Biochemist: The target is acylphosphatase from Lactobacillus johnsonii: MKTVTMRVTGLVQGVGFRWTTQMIAQELGITGTVKNNPDGSVSIVAQGDELPLEHFIKKIKASPSVAAHVDHVDLKIIPNTEKFTRFSVVY

The starting design is a 72-residue minibinder: SVLSEFKRKHFDENMSDEEFYKIMKAILELFDELGKKKGKSFEYFSEDTKFAIRFAKWFIKKYEKEQKEANQ

What does the site look like?

Structural biologist: The target offers a helix bearing Trp19, Met23, Ile24, Gln26 and Glu27, along with loops around Val15 and Val66. The binder's first helix meets target Val15, Gly16 and Trp19. Its second lies along the target helix and reaches target Val66 and Ala67, while the following loop and third helix face target Gln26 and Glu27. All structures and binding changes here are computed predictions, not measurements.

Biochemist: The first round changes binder phenylalanine 45 to asparagine. Does binding to the target drop?

Structural biologist: No, it is predicted to hold steady. Phe45, in the loop before the binder's third helix, rests against target Glu27. The asparagine variant has no reliable modelled pose, so contacts can't explain why losing the ring is tolerated. The starting design remains the current lead.

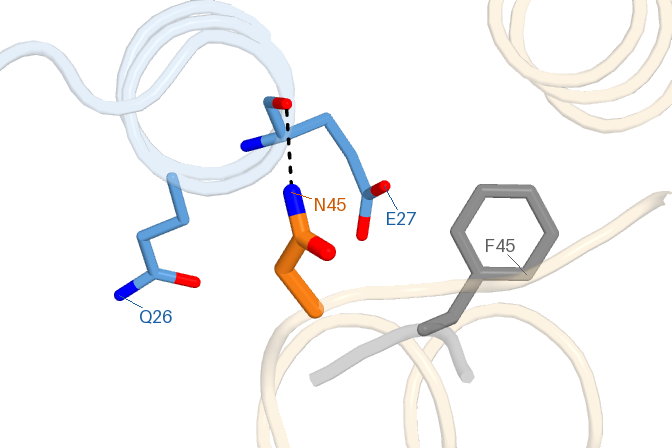
Binder phenylalanine 45 to asparagine, with the old side chain gray, the new one orange, and target Gln26 and Glu27 blue. In every panel, a dashed line is a polar contact in that particular model; only those that persist from model to model count as bonds in the text.

Biochemist: Would binder isoleucine 23 to valine improve, impair or maintain binding?

Structural biologist: It likely maintains it. Both residues touch target Ala67 from the binder's second helix, so isoleucine's extra carbon seems dispensable. A close approach between the positive charges of binder Lys37 and target Lys59 also disappears, without a net benefit. The lead keeps isoleucine.

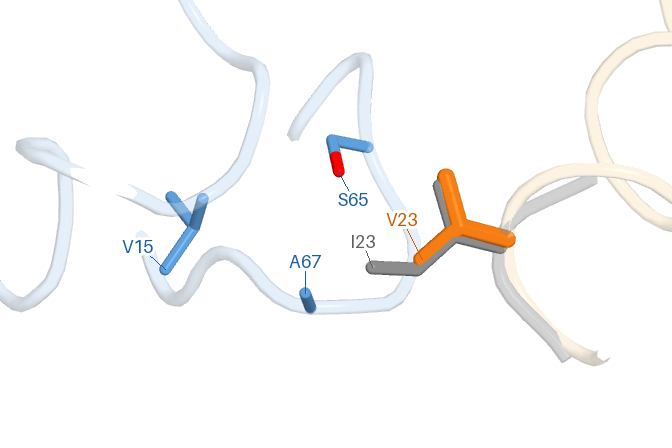
Binder isoleucine 23 to valine, beside target Val15, Ser65 and Ala67.

Biochemist: How does binder alanine 52 to aspartate change affinity?

Structural biologist: It is predicted to lower it. Ala52, on the binder's third helix, nestles against target Trp19 and Met23. The variant can't be placed with confidence, but a carboxylate in that greasy spot would presumably shed water without finding a polar partner. Alanine stays.

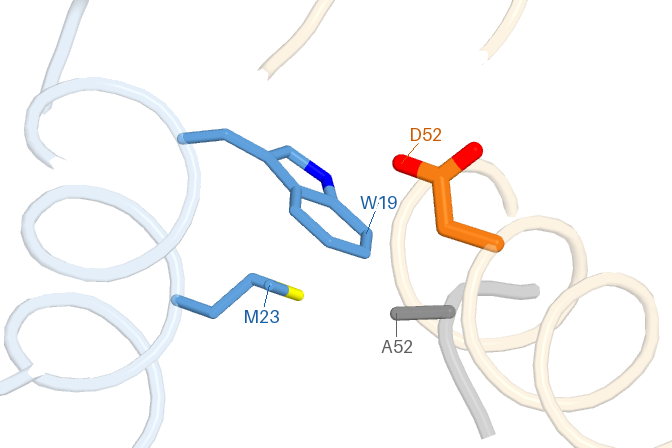
Binder alanine 52 to aspartate, overlaid on the lead's pose near target Trp19 and Met23.

Biochemist: With binder phenylalanine 11 to threonine, is the variant stronger or weaker than the current lead?

Structural biologist: Weaker, by prediction. Phe11 extends from the binder's first helix across target Val15, Gly16 and Trp19. Threonine's position is uncertain, though such a small, polar side chain probably can't cover the same surface. The replacement is dropped.

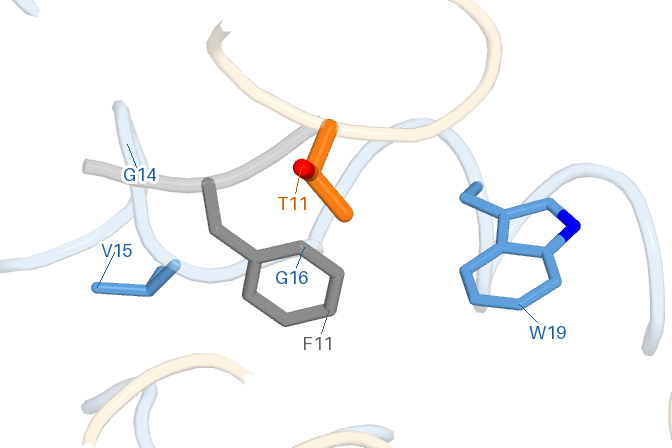
Binder phenylalanine 11 to threonine, with target Gly14, Val15, Gly16 and Trp19.

Biochemist: Take binder threonine 49 to tyrosine. Does binding drop?

Structural biologist: Yes, predicted binding drops. Thr49, on the binder's third helix, both lies against target Glu27 and hydrogen-bonds to it. Tyrosine also has a hydroxyl, but at the far end of a bulky ring. With no dependable pose, I can only infer that it is too long for this close contact. Threonine is retained.

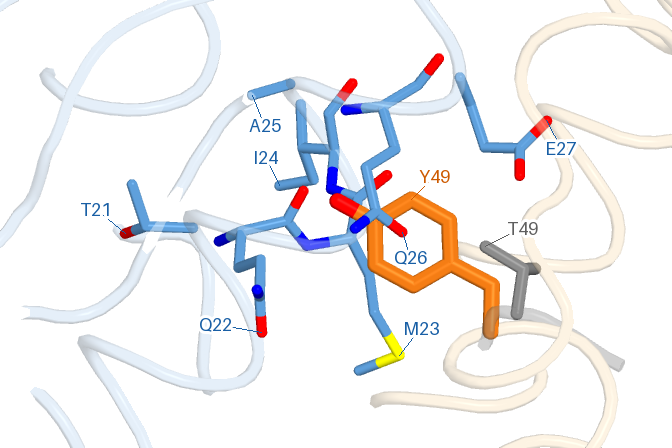
Binder threonine 49 to tyrosine, superimposed on the lead's pose beside target Met23, Gln26 and Glu27.

Biochemist: And binder threonine 49 to glutamate: does that improve, impair or maintain binding?

Structural biologist: It likely impairs it. The variant's geometry is unresolved, but it trades a hydroxyl that can donate a hydrogen bond to target Glu27 for a negative charge that could repel it. The lead is unchanged.

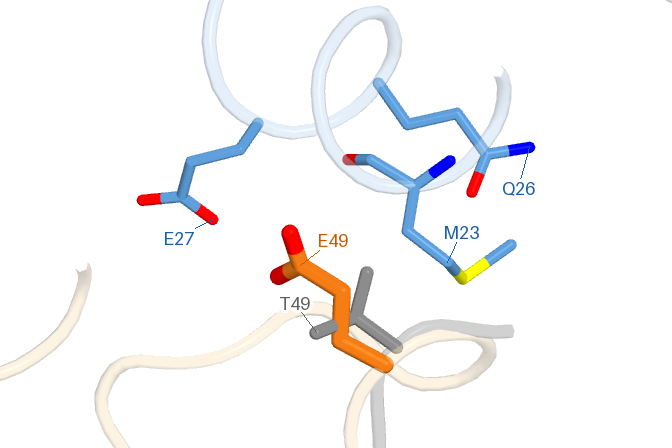
Binder threonine 49 to glutamate, near target Met23, Gln26 and Glu27.

Biochemist: What does binder phenylalanine 11 to leucine do to affinity?

Structural biologist: It lowers the computed affinity, so phenylalanine stays. There is no trustworthy pose to inspect, but leucine is hydrophobic and still falls short, as threonine does. That suggests the surface formed by target Val15, Gly16 and Trp19 prefers a broad, flat ring, which can lie over the backbone that glycine leaves exposed.

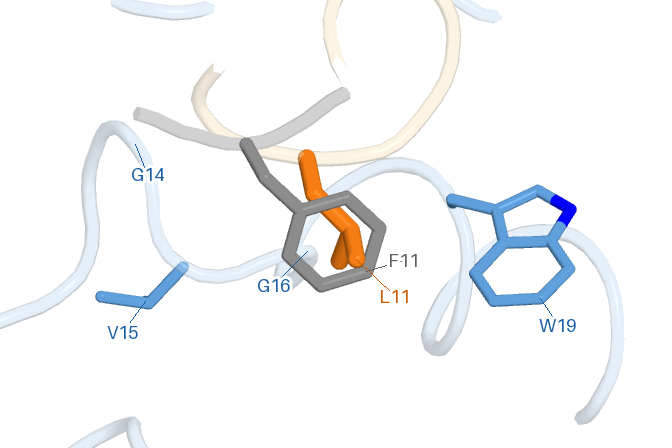
Binder phenylalanine 11 to leucine, laid onto the lead's pose with target Gly14, Val15, Gly16 and Trp19.

Biochemist: This round pairs binder phenylalanine 6 to tyrosine with aspartate 48 to phenylalanine. A stronger binder or a weaker one?

Structural biologist: A weaker one is predicted. In the lead, Phe6 on the first helix touches target Trp19, and Asp48 on the third hydrogen-bonds to target Gln26. Tyrosine adds a hydroxyl at a nonpolar contact, while phenylalanine's side chain cannot make aspartate's bond. Either could be costly, and the pose is too uncertain to help. Neither is kept.

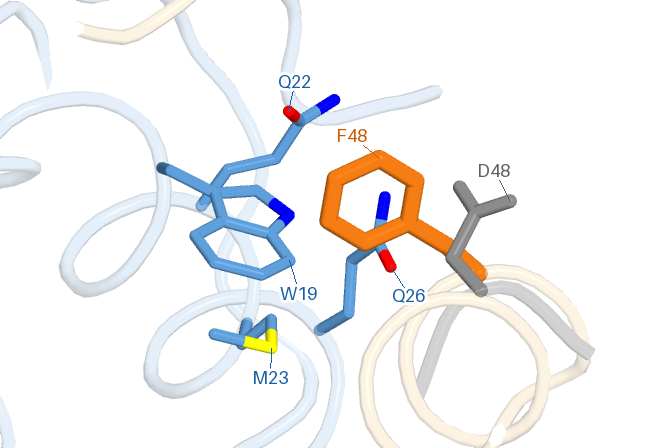
Binder aspartate 48 to phenylalanine, with target Trp19, Gln22, Met23 and Gln26.

Biochemist: Consider binder isoleucine 23 to glutamate together with lysine 37 to threonine. Does binding fall?

Structural biologist: No, predicted binding climbs, and this variant becomes the current lead. Both positions are on the binder's second helix. Where isoleucine simply touches target Ala67, glutamate hydrogen-bonds to the backbone of target Val66 and Ala67 and leans on that valine. Exposed backbone NH groups in a loop make good partners for a carboxylate.

Binder Thr37 meets target His55 and removes the positive charge near target Lys59, while binder Ala26 loses most of its contact with target Val66. Both replacements look helpful, but this round can't divide the credit.

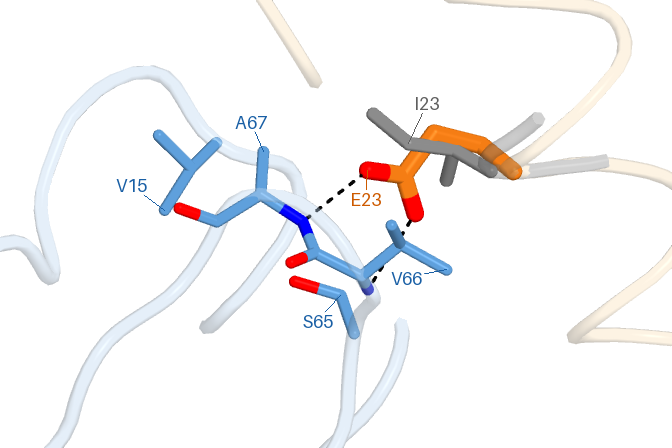
Binder isoleucine 23 to glutamate, beside target Val15, Ser65, Val66 and Ala67.

Biochemist: Do you expect binder alanine 26 to asparagine to improve, impair or maintain binding?

Structural biologist: It likely improves it. Alanine, on the binder's second helix, only grazes target Val66. Asparagine reaches far enough to sit against it and hydrogen-bond to the backbone of target Pro64. Its amide can donate to a carbonyl, plausibly complementing binder Glu23, an acceptor on the same target loop. Asn26 joins the lead.

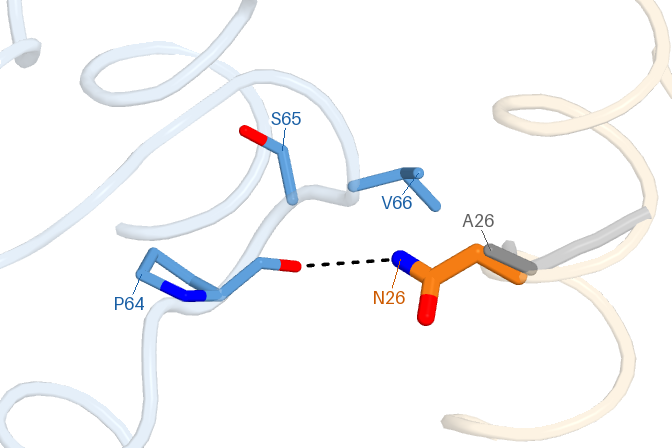
Binder alanine 26 to asparagine, with target Pro64, Ser65 and Val66.

Biochemist: How does binder glutamate 23 to leucine affect affinity?

Structural biologist: Predicted affinity falls sharply. The variant has no convincing pose, but leucine's side chain cannot hydrogen-bond to the backbone of target Val66 and Ala67. Since only this position changes, the result supports an important role for glutamate in the current lead, which keeps it.

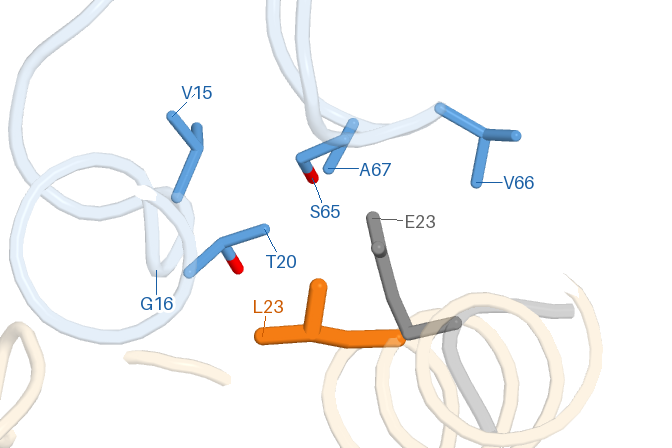
Binder glutamate 23 to leucine, near target Val15, Ser65, Val66 and Ala67.

Biochemist: Does binder leucine 34 to methionine make a stronger or a weaker binder?

Structural biologist: A stronger one, as modelled. Leucine contacts target Leu28 from the binder's second helix. Methionine preserves that contact and extends to target Glu27, perhaps because its unbranched, flexible chain follows the surface more closely. Elsewhere, binder Met24 regains contact with target Trp19. Met34 is carried forward.

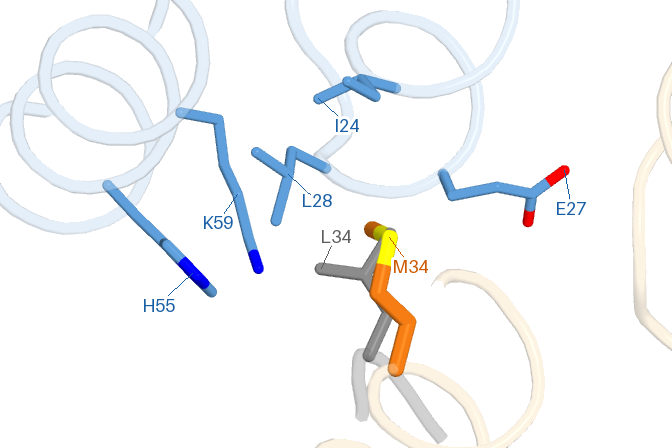
Binder leucine 34 to methionine, among target Ile24, Glu27, Leu28, His55 and Lys59.

Biochemist: Now judge binder tyrosine 44 to glutamate. Does binding drop?

Structural biologist: No, it climbs in the prediction, and Glu44 enters the lead. The tyrosine in this binder loop has no consistent contact with the target, and glutamate only brushes target Glu27. The contacts don't explain the gain.

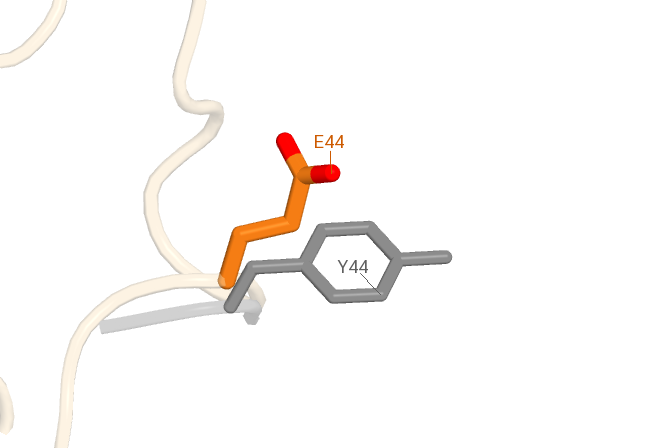
Binder tyrosine 44 to glutamate, with no target residue close enough to be drawn.

Biochemist: Would binder phenylalanine 11 to serine, combined with glutamate 23 to glutamine, improve, impair or maintain binding?

Structural biologist: It likely impairs it severely. No pose is reliable, but serine gives up the ring covering target Val15, Gly16 and Trp19, and neutral glutamine may hold the backbone of target Val66 and Ala67 less well than a carboxylate. Their separate shares of the loss are unknown. Both are discarded.

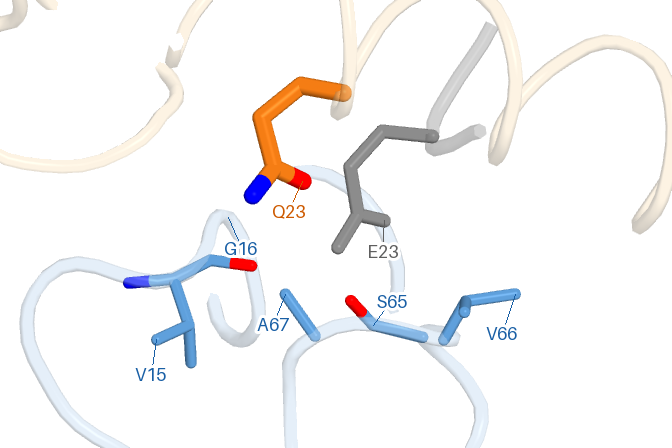
Binder glutamate 23 to glutamine, with target Val15, Gly16, Ser65, Val66 and Ala67.

Biochemist: How does affinity respond to binder lysine 38 to tryptophan?

Structural biologist: It is expected to stay about the same. Lysine, on the binder's second helix, just skims target Glu27 and Leu28, whereas tryptophan lies against target Leu28, Pro52 and His55. The added contact brings no clear advantage, for reasons the structure doesn't reveal. The lead keeps lysine.

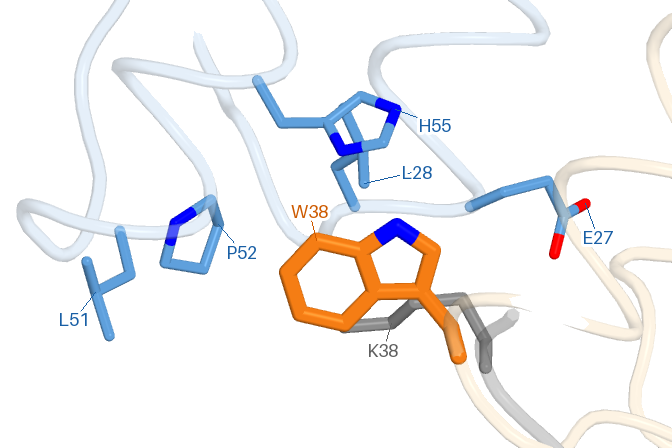
Binder lysine 38 to tryptophan, near target Glu27, Leu28, Pro52 and His55.

Biochemist: Suppose binder threonine 49 to glutamate comes up again, now in the current lead. Stronger or weaker?

Structural biologist: Weaker again, by prediction. Threonine hydrogen-bonds to target Glu27 and rests against it. Glutamate touches target Gln26 and bonds to the backbone of target Glu27, but also brings the two negative charges close together.

The neighbors shift as well. Binder Ile27 gains contact with target Met23, and binder Lys38 bonds to the backbone of target Glu27 as binder Lys40 lets go of it. Binder Phe31 and Ser46 lose their packing against target Glu27 and Gln26, respectively. Repulsion and disturbed packing plausibly outweigh the gains, and the tyrosine result suggests size matters too. Threonine stays.

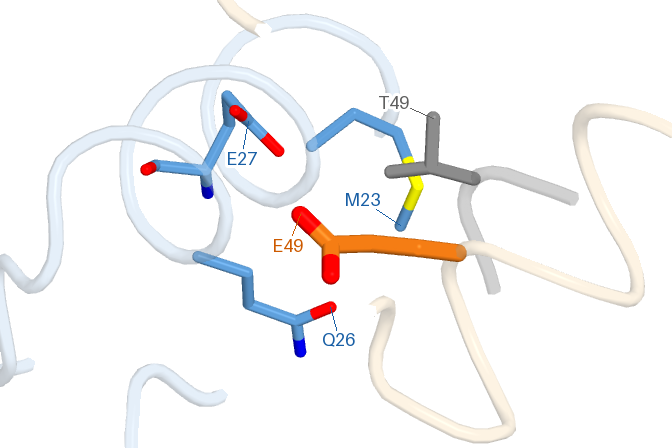
Binder threonine 49 to glutamate, beside target Met23, Gln26 and Glu27.

Biochemist: Which design ranks best overall?

Structural biologist: The one carrying isoleucine 23 to glutamate, alanine 26 to asparagine, leucine 34 to methionine, lysine 37 to threonine and tyrosine 44 to glutamate. It is predicted to bind far better than the start, with a confidently modelled interface.

Its sequence is: SVLSEFKRKHFDENMSDEEFYKEMKNILELFDEMGKTKGKSFEEFSEDTKFAIRFAKWFIKKYEKEQKEANQ

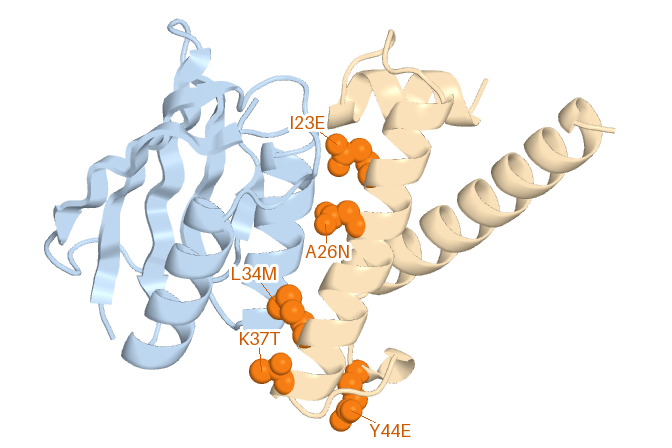
The whole final complex, with the target pale blue, the binder pale orange, and side chains that differ from the start as orange spheres.

Biochemist: So what does this target want from a binder?

Structural biologist: The predictions favor nonpolar cover around target Trp19, with an aromatic ring at binder position 11 and a small residue at 52, supported by binder Phe6, Met24 and Ile27. Along the target loop from Pro64 to Ala67, they favor partners for the backbone: a carboxylate at binder position 23 and an amide at 26.

Around target Glu27, they favor a compact hydroxyl at binder position 49 and flexible methionine at 34, alongside a salt bridge from binder Lys40 and hydrogen bonding from binder Ser46. Binder Glu44 is favored without a clear reason, and Thr37 only as part of a pair, while positions 38 and 45 tolerate the replacements tried.

They argue against losing the ring at binder position 11, exchanging glutamate at 23 for a hydrophobic residue, putting an acid at 49 or 52, or crowding 49 with a large ring.